Scientist: The target is a bacterial DUF86 domain-containing protein: MVFKRESIEDRLMKLDQALKVLEEYKSISWDKYQADIKIQWIIERGFIIIAEMVFDIGAHILSSIYREYCDEYEEIIKGVAGKQIISQNLAKGLEGFGGFRNVLIHEYVKLDAKKVYDALTAKLDILERFKKEIAEWVAKQG

The starting nanobody, numbered sequentially along its chain, is: QVQLVESGGGLVQPGRSLRLSCAASGYIIRHYIMAWYRQAPGKQRELVASILTDGSTIYADSVKGRFTISRDNGKNTVYLQMNSLKPEDTAVYYCNVMGSSYWGQGTQVTVSS

The two are predicted to dock like this:
Amino acid sequence: MVFKRESIEDRLMKLDQALKVLEEYKSISWDKYQADIKIQWIIERGFIIIAEMVFDIGAHILSSIYREYCDEYEEIIKGVAGKQIISQNLAKGLEGFGGFRNVLIHEYVKLDAKKVYDALTAKLDILERFKKEIAEWVAKQG
Amino acid sequence: QVQLVESGGGLVQPGRSLRLSCAASGYIIRHYIMAWYRQAPGKQRELVASILTDGSTIYADSVKGRFTISRDNGKNTVYLQMNSLKPEDTAVYYCNVMGSSYWGQGTQVTVSS
């Protein structure tokens, strides 16, 4: 089987760029966040990109190497953790991220700005770990 | 125009060192994952080292402990310090923005007695 590292590298670049943008806002106060819809849009768009890259990377590895096709986002995360592509602690930290992604993309009217703000201040570290664990795995594929 | 120009390759004896440079124009390298790749004759291009936008570095197992990737954002330049060179390191070395399909000429490194 020929795994093409390039198929993951472009997604990893997009993930890294989006995380860098969101990191610039990590310390923003709730008062400033709720007062500025342009910042809210930047953060929302960043999370959409991050979520797409996380799940697309996971699904791509599972399908291209292991011929496994997951119907749900939690299956993707559990699958890549089960193959030791990411750590189990990282997989646990990503619980609920699929639901968060679904609200951002499909249920925007129901989007709670406070939940997005909480994700910005609490979840970036776990997403940075995902990026680094994937980058390490890619380097091992040669 | 976007351009990445590799330099610093050459013929060296085993155990010696080389320092490769990659001058970038059209990219602002601090915004990208920058990486070094190599390709030996008849082989696929392989990832050697990368430096993420937060400055963290990642290495292929075959070069870990011997090679060091670094960058100077002020000079818009990426480096690869290659120590304890082995004949197996013989290849054309390329730098690139990770995920890019455009490749420059590269720089030849030949490790031979």
């Amino acid at each position: 089987m020929v795994f093409k590292r390039e198929s993951i590298e472009d997604r990893l670049m997009k993930l890294d760029q989006a995380l860098k943008v969101l990191e610039e806002y990590k310390s923003i106060s709730w008062d400033k966040y709720q007062a500025d819809i342009k910042i809210q849009w930047i953060i929302e768009r960043g999370f959409i990109i991050i979520a797409e890259m996380v799940f697309d990377i996971g699904a791509h590895i599972l399908s291209s190497i292991y011929r496994e096709y997951c119907d749900e986002y939690e299956e993707i995360i559990k699958g890549v953790a089960g193959k030791q592509i990411i750590s189990q602690n990282l997989a646990k930290g990503l619980e609920g991220f699929g639901g968060f992604r679904n609200v951002l993309i499909h249920e925007y009217v129901k989007l709670d700005a406070k939940k997005v703000y909480d994700a910005l201040t609490a979840k970036l570290d776990i997403l940075e770990r995902f990026k680094k664990e994937i980058a390490e795995w890619v380097a091992k594929q040669g | 125009q976007v351009q990445l120009v590799e330099s610093g390759g050459g013929l060296v004896q085993p155990g010696r060192s080389l320092r490769l440079s990659c001058a970038a124009s059209g990219y602002i390298i601090r915004h990208y994952i920058m990486a070094w790749y190599r390709q030996a004759p008849g082989k696929q291009r392989e990832l050697v080292a990368s430096i993420l936008t937060d400055g963290s570095t990642i290495y292929a197992d075959s070069v870990k402990g011997r090679f060091t990737i670094s960058r100077d954002n002020g000079k818009n330049t990426v480096y690869l310090q290659m120590n304890s060179l082995k004949p197996e390191d013989t290849a054309v070395y390329y730098c690139n923005v990770m995920g890019s399909s455009y490749w420059g000429q590269g720089t030849q490194v030949t490790v031979s007695s």

Colleague: The structures and the effects of each substitution are computed predictions, not measurements.

Scientist: What does Ile58Val in the binder's CDR2 do?

Colleague: It is predicted to be beneficial and becomes the baseline. Isoleucine and valine both rest against the target's helical Ala135 and Glu136, so the contacts don't explain the gain. Valine, one carbon smaller, may fit more comfortably.

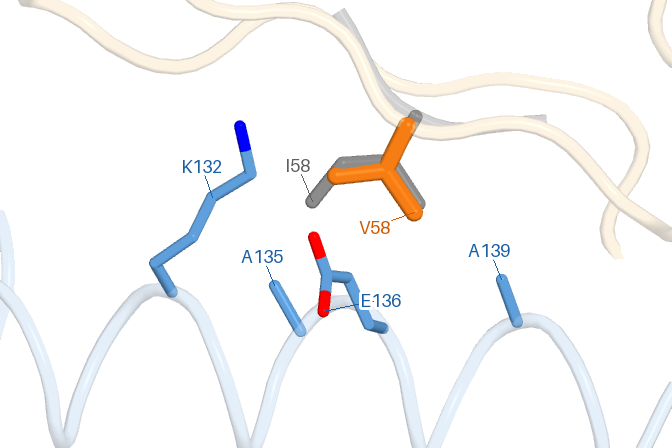
Ile58Val near target Lys132, Ala135, Glu136 and Ala139, with the old side chain gray, the new one orange and target residues blue. The close-ups each come from a single predicted structure, whose polar contacts are dashed; only those that persist from model to model count as bonds in the text.

Scientist: What about Arg30Asn in CDR1 with Gly99Thr in CDR3?

Colleague: The calculation disfavors the pair, so the baseline stands. Binder Arg30 makes a backbone hydrogen bond with target Lys20, while Gly99 grazes target Glu9 and Asp10. The new design has no reliable pose, and neither substitution can be blamed alone.

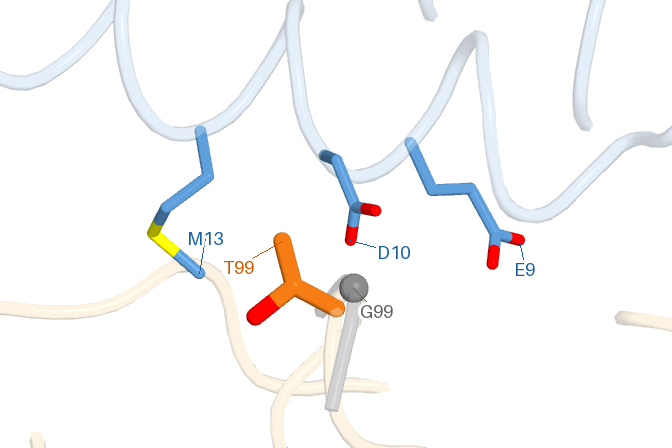
Gly99Thr beside target Glu9, Asp10 and Met13.

Scientist: And Thr53His in CDR2?

Colleague: That design is predicted to bind more weakly and is dropped. Threonine hydrogen-bonds to target Asp16 through both backbone and side chain, and packs against Asp16 and Lys20. The histidine design cannot be placed confidently; a bulky ring probably cannot stand in for the small hydroxyl.

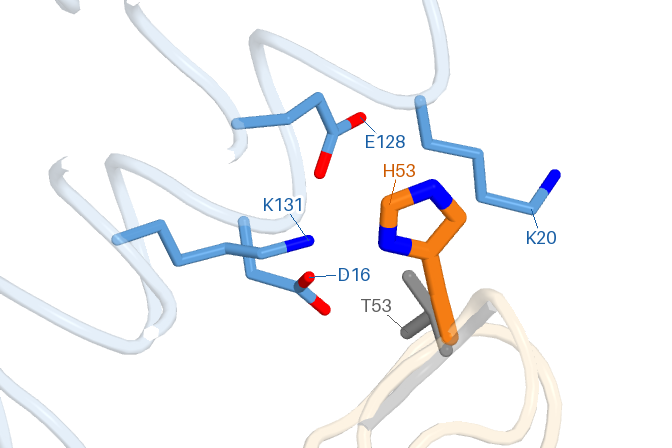
Thr53His with target Asp16, Lys20, Glu128 and Lys131.

Scientist: How does His31Asn in CDR1 fare?

Colleague: It is favored by the calculation and joins Val58 in the baseline. Both residues make a backbone hydrogen bond with target Gln17, leaving no clear structural reason for the improvement.

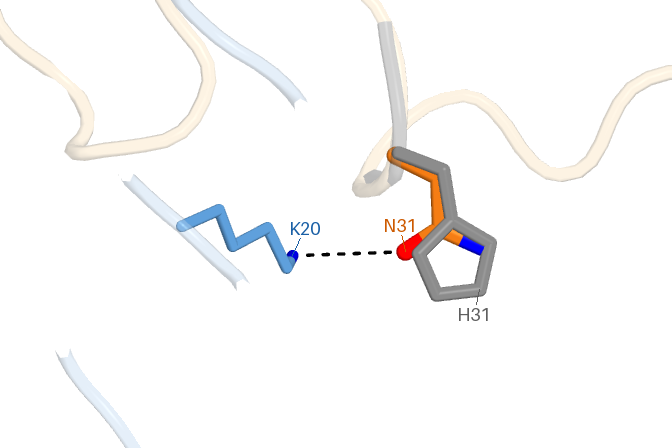
His31Asn near target Lys20.

Scientist: What happens with Ile33Thr, also in CDR1?

Colleague: It is predicted to be strongly deleterious, so isoleucine stays. Ile33 nestles against target Leu12, Met13 and Asp16. Threonine gives up that packing for a hydrogen bond to Asp16, which apparently cannot make up for uncovering a hydrophobic patch.

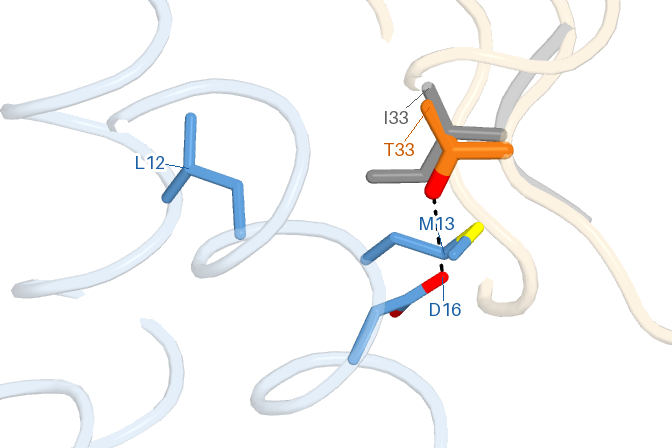
Ile33Thr with target Leu12, Met13 and Asp16.

Scientist: Suppose Tyr32Trp in CDR1 is combined with Val97Met in CDR3.

Colleague: Predicted binding is weaker, and neither is kept. Tryptophan retains tyrosine's packing against target Met13 and also reaches Gln17, but binder Asn31 loses its backbone hydrogen bond to that glutamine. Binder residue 97 only brushes Met13 either way. The larger ring may disturb its neighbor, though the two substitutions' effects can't be separated.

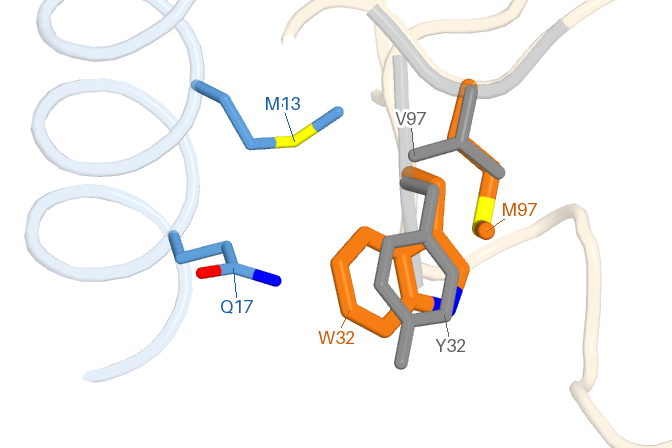
Tyr32Trp and Val97Met near target Met13 and Gln17.

Scientist: What about Ile33Val together with Thr53Asp?

Colleague: The calculation strongly disfavors this design, and it is discarded. The original residues together cover target Leu12, Met13, Asp16 and Lys20; their replacements yield no dependable pose. Valine offers less hydrophobic surface, and aspartate could repel target Asp16, so either or both may be responsible.

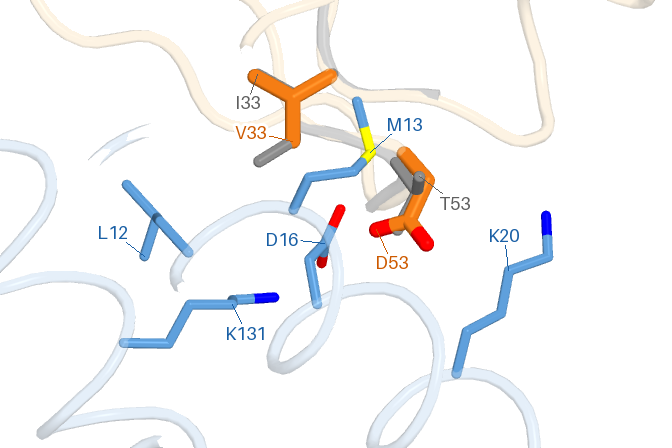
Ile33Val and Thr53Asp laid onto the earlier design's pose, with target Leu12, Met13, Asp16 and Lys20.

Scientist: And Tyr32His on its own?

Colleague: It is predicted to bind much more weakly, so the baseline keeps tyrosine. Tyr32 lies against target Met13, whereas the histidine design's placement is uncertain. Methionine pairs well with aromatic rings, and the smaller, more polar imidazole is plausibly a poorer partner.

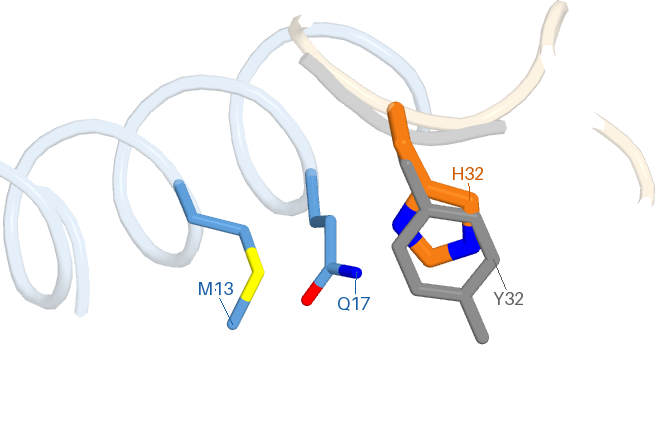
Tyr32His beside target Met13 and Gln17.

Scientist: What do Ile28Thr and Arg30Ser do in CDR1?

Colleague: Together they are predicted to be beneficial, and both enter the baseline. Position 28 has no consistent target contact before or after, and position 30 only skims target Lys20 as either residue. Small polar side chains may suit this edge of the loop, but the contacts don't reveal why, or which substitution matters.

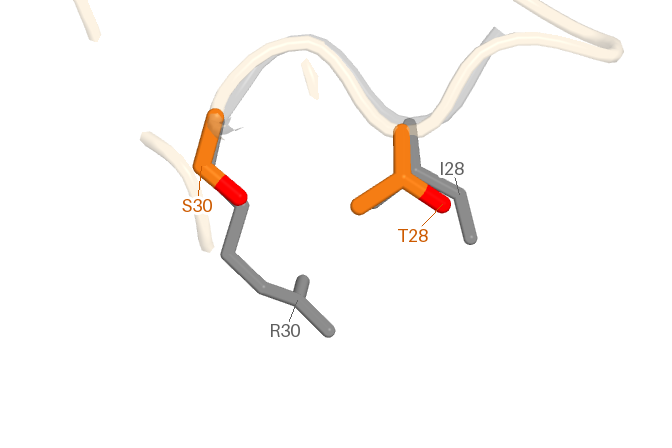
Arg30Ser and Ile28Thr, with no target residue close enough to be drawn.

Scientist: How about Gly99Lys in CDR3?

Colleague: It is heavily disfavored by the calculation and is left out. Glycine lightly touches target Glu9 and Asp10. Those acids might seem to invite a lysine, yet no convincing pose emerges. Since the design containing Gly99Thr also loses ground, this position may need glycine's small size or backbone freedom.

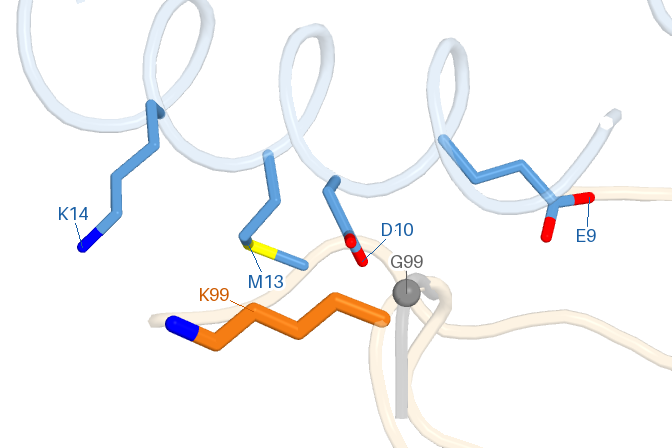
Gly99Lys with target Glu9, Asp10, Met13 and Lys14.

Scientist: And next door, Met98Phe?

Colleague: That is predicted to be neutral, so methionine remains. Phenylalanine keeps the packing against target Glu9 and Leu12 and adds Met13, while binder Gly99 gains a backbone hydrogen bond to Glu9. Either hydrophobic side chain seems to serve, and added contacts need not mean a better design.

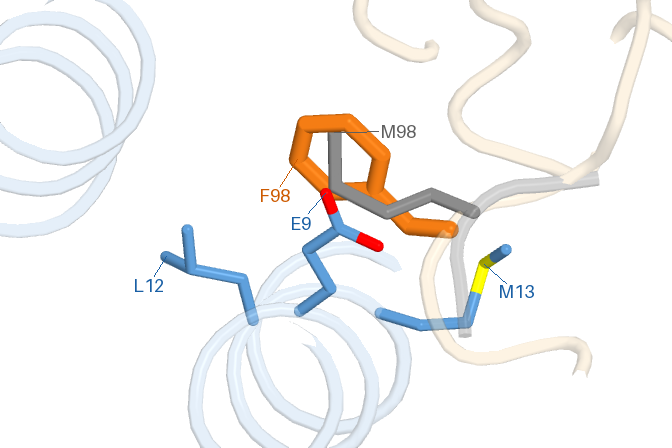
Met98Phe near target Glu9, Leu12 and Met13.

Scientist: What if Asn31His and Val58Ile restore those two starting residues?

Colleague: Much weaker binding is predicted, so Asn31 and Val58 stay. Histidine now hardly reaches target Gln17, and the backbone hydrogen bond is gone. Isoleucine still meets target Ala135 and Glu136, but binder Leu47 loses its packing with target Arg5, as does binder Leu52 with Ala135. This agrees with the earlier individual gains and suggests that these positions influence how the wider interface settles.

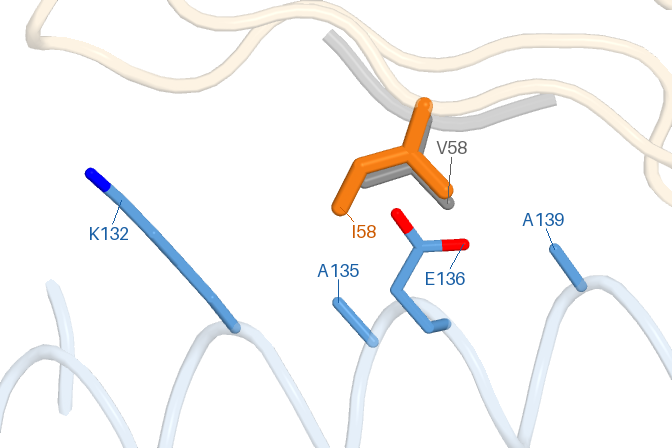
Val58Ile with target Lys132, Ala135, Glu136 and Ala139.

Scientist: What comes of Val58Glu with Val97Met?

Colleague: The pair is predicted to be highly deleterious and isn't carried forward. Glutamate packs against target Ala135 and Glu136 as valine does, but brings a negative charge close to Glu136, and the binder's pose shifts. Residue 97 still only grazes target Met13. Repulsion is a plausible cause, although Val97Met appears in an earlier disfavored design and may contribute.

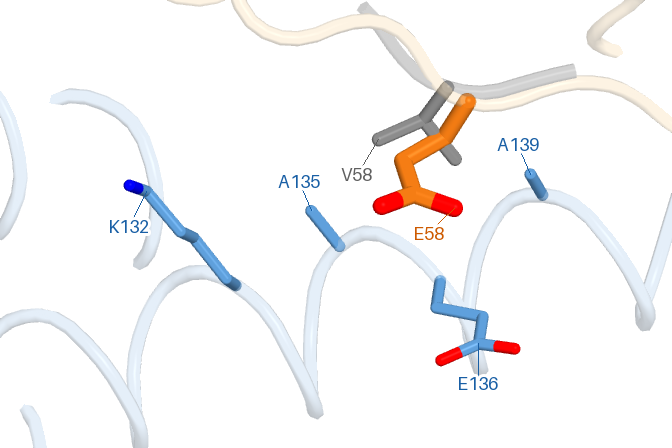
Val58Glu beside target Lys132, Ala135, Glu136 and Ala139.

Scientist: How does Asn31Trp compare?

Colleague: The calculation finds essentially no difference, and the baseline keeps asparagine. Tryptophan preserves the backbone hydrogen bond with target Gln17 and adds packing against target Lys20 and Val21, with no net benefit. Because such a large ring is tolerated, size alone is unlikely to explain histidine's poorer showing.

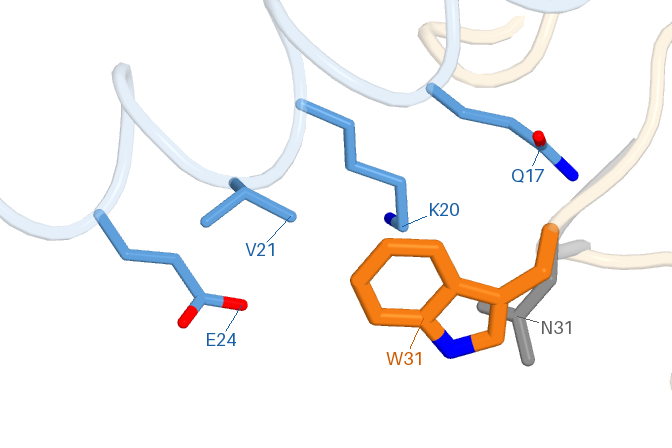
Asn31Trp with target Gln17, Lys20, Val21 and Glu24.

Scientist: And Ile33Asp?

Colleague: It is predicted to bind far more weakly and is rejected. Isoleucine's packing against target Leu12, Met13 and Asp16 gives way to a model with no trustworthy pose. Aspartate would put a charge against hydrophobic residues and beside another acid. As with Ile33Thr, the likely lesson is that this site needs nonpolar bulk.

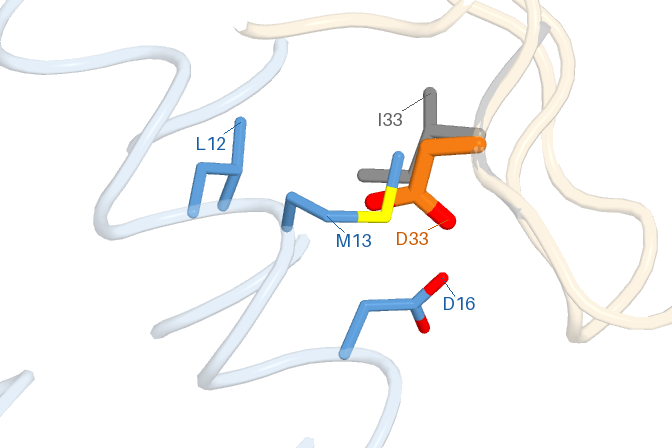
Ile33Asp laid onto the earlier design's pose, with target Leu12, Met13 and Asp16.

Scientist: Which design is best overall?

Colleague: The one carrying Ile28Thr, Arg30Ser, His31Asn and Ile58Val. The calculation strongly favors it over the start, though its predicted interface is only moderately confident. Its sequence is: QVQLVESGGGLVQPGRSLRLSCAASGYTISNYIMAWYRQAPGKQRELVASILTDGSTVYADSVKGRFTISRDNGKNTVYLQMNSLKPEDTAVYYCNVMGSSYWGQGTQVTVSS

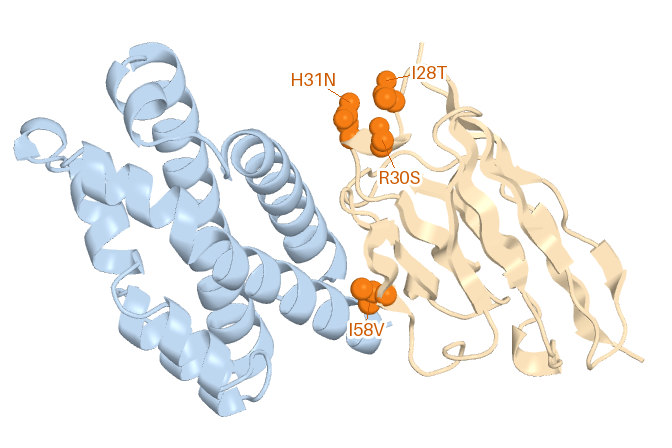
The final complex, with the target pale blue, the binder pale orange and side chains that differ from the start as orange spheres.

Scientist: So what does this target want from a binder?

Colleague: The predictions favor hydrophobic cover for the target's helical Leu12 and Met13, supplied by isoleucine at binder position 33, tyrosine at 32, and methionine or phenylalanine at 98. Beside that patch, they favor binder Thr53 hydrogen-bonding to target Asp16, and asparagine or tryptophan at 31 with a backbone hydrogen bond to target Gln17. They also prefer compact valine at 58, glycine at 99, and the pairing of Thr28 with Ser30.

Other modelled contacts go untested by substitution: framework Tyr37 hydrogen-bonds to target Glu9, framework Leu47 packs against target Arg5, Val138 and Ala139, and CDR2 Asp54 forms a salt bridge with target Lys131.

On the binder, the predictions argue against polar residues at 33, histidine at 31, 32 or 53, and lysine at 99. More tentatively, they disfavor acidic side chains facing target Asp16 or Glu136. Overall, they favor preserving the central packing and making modest changes around it over adding larger rings for extra contact.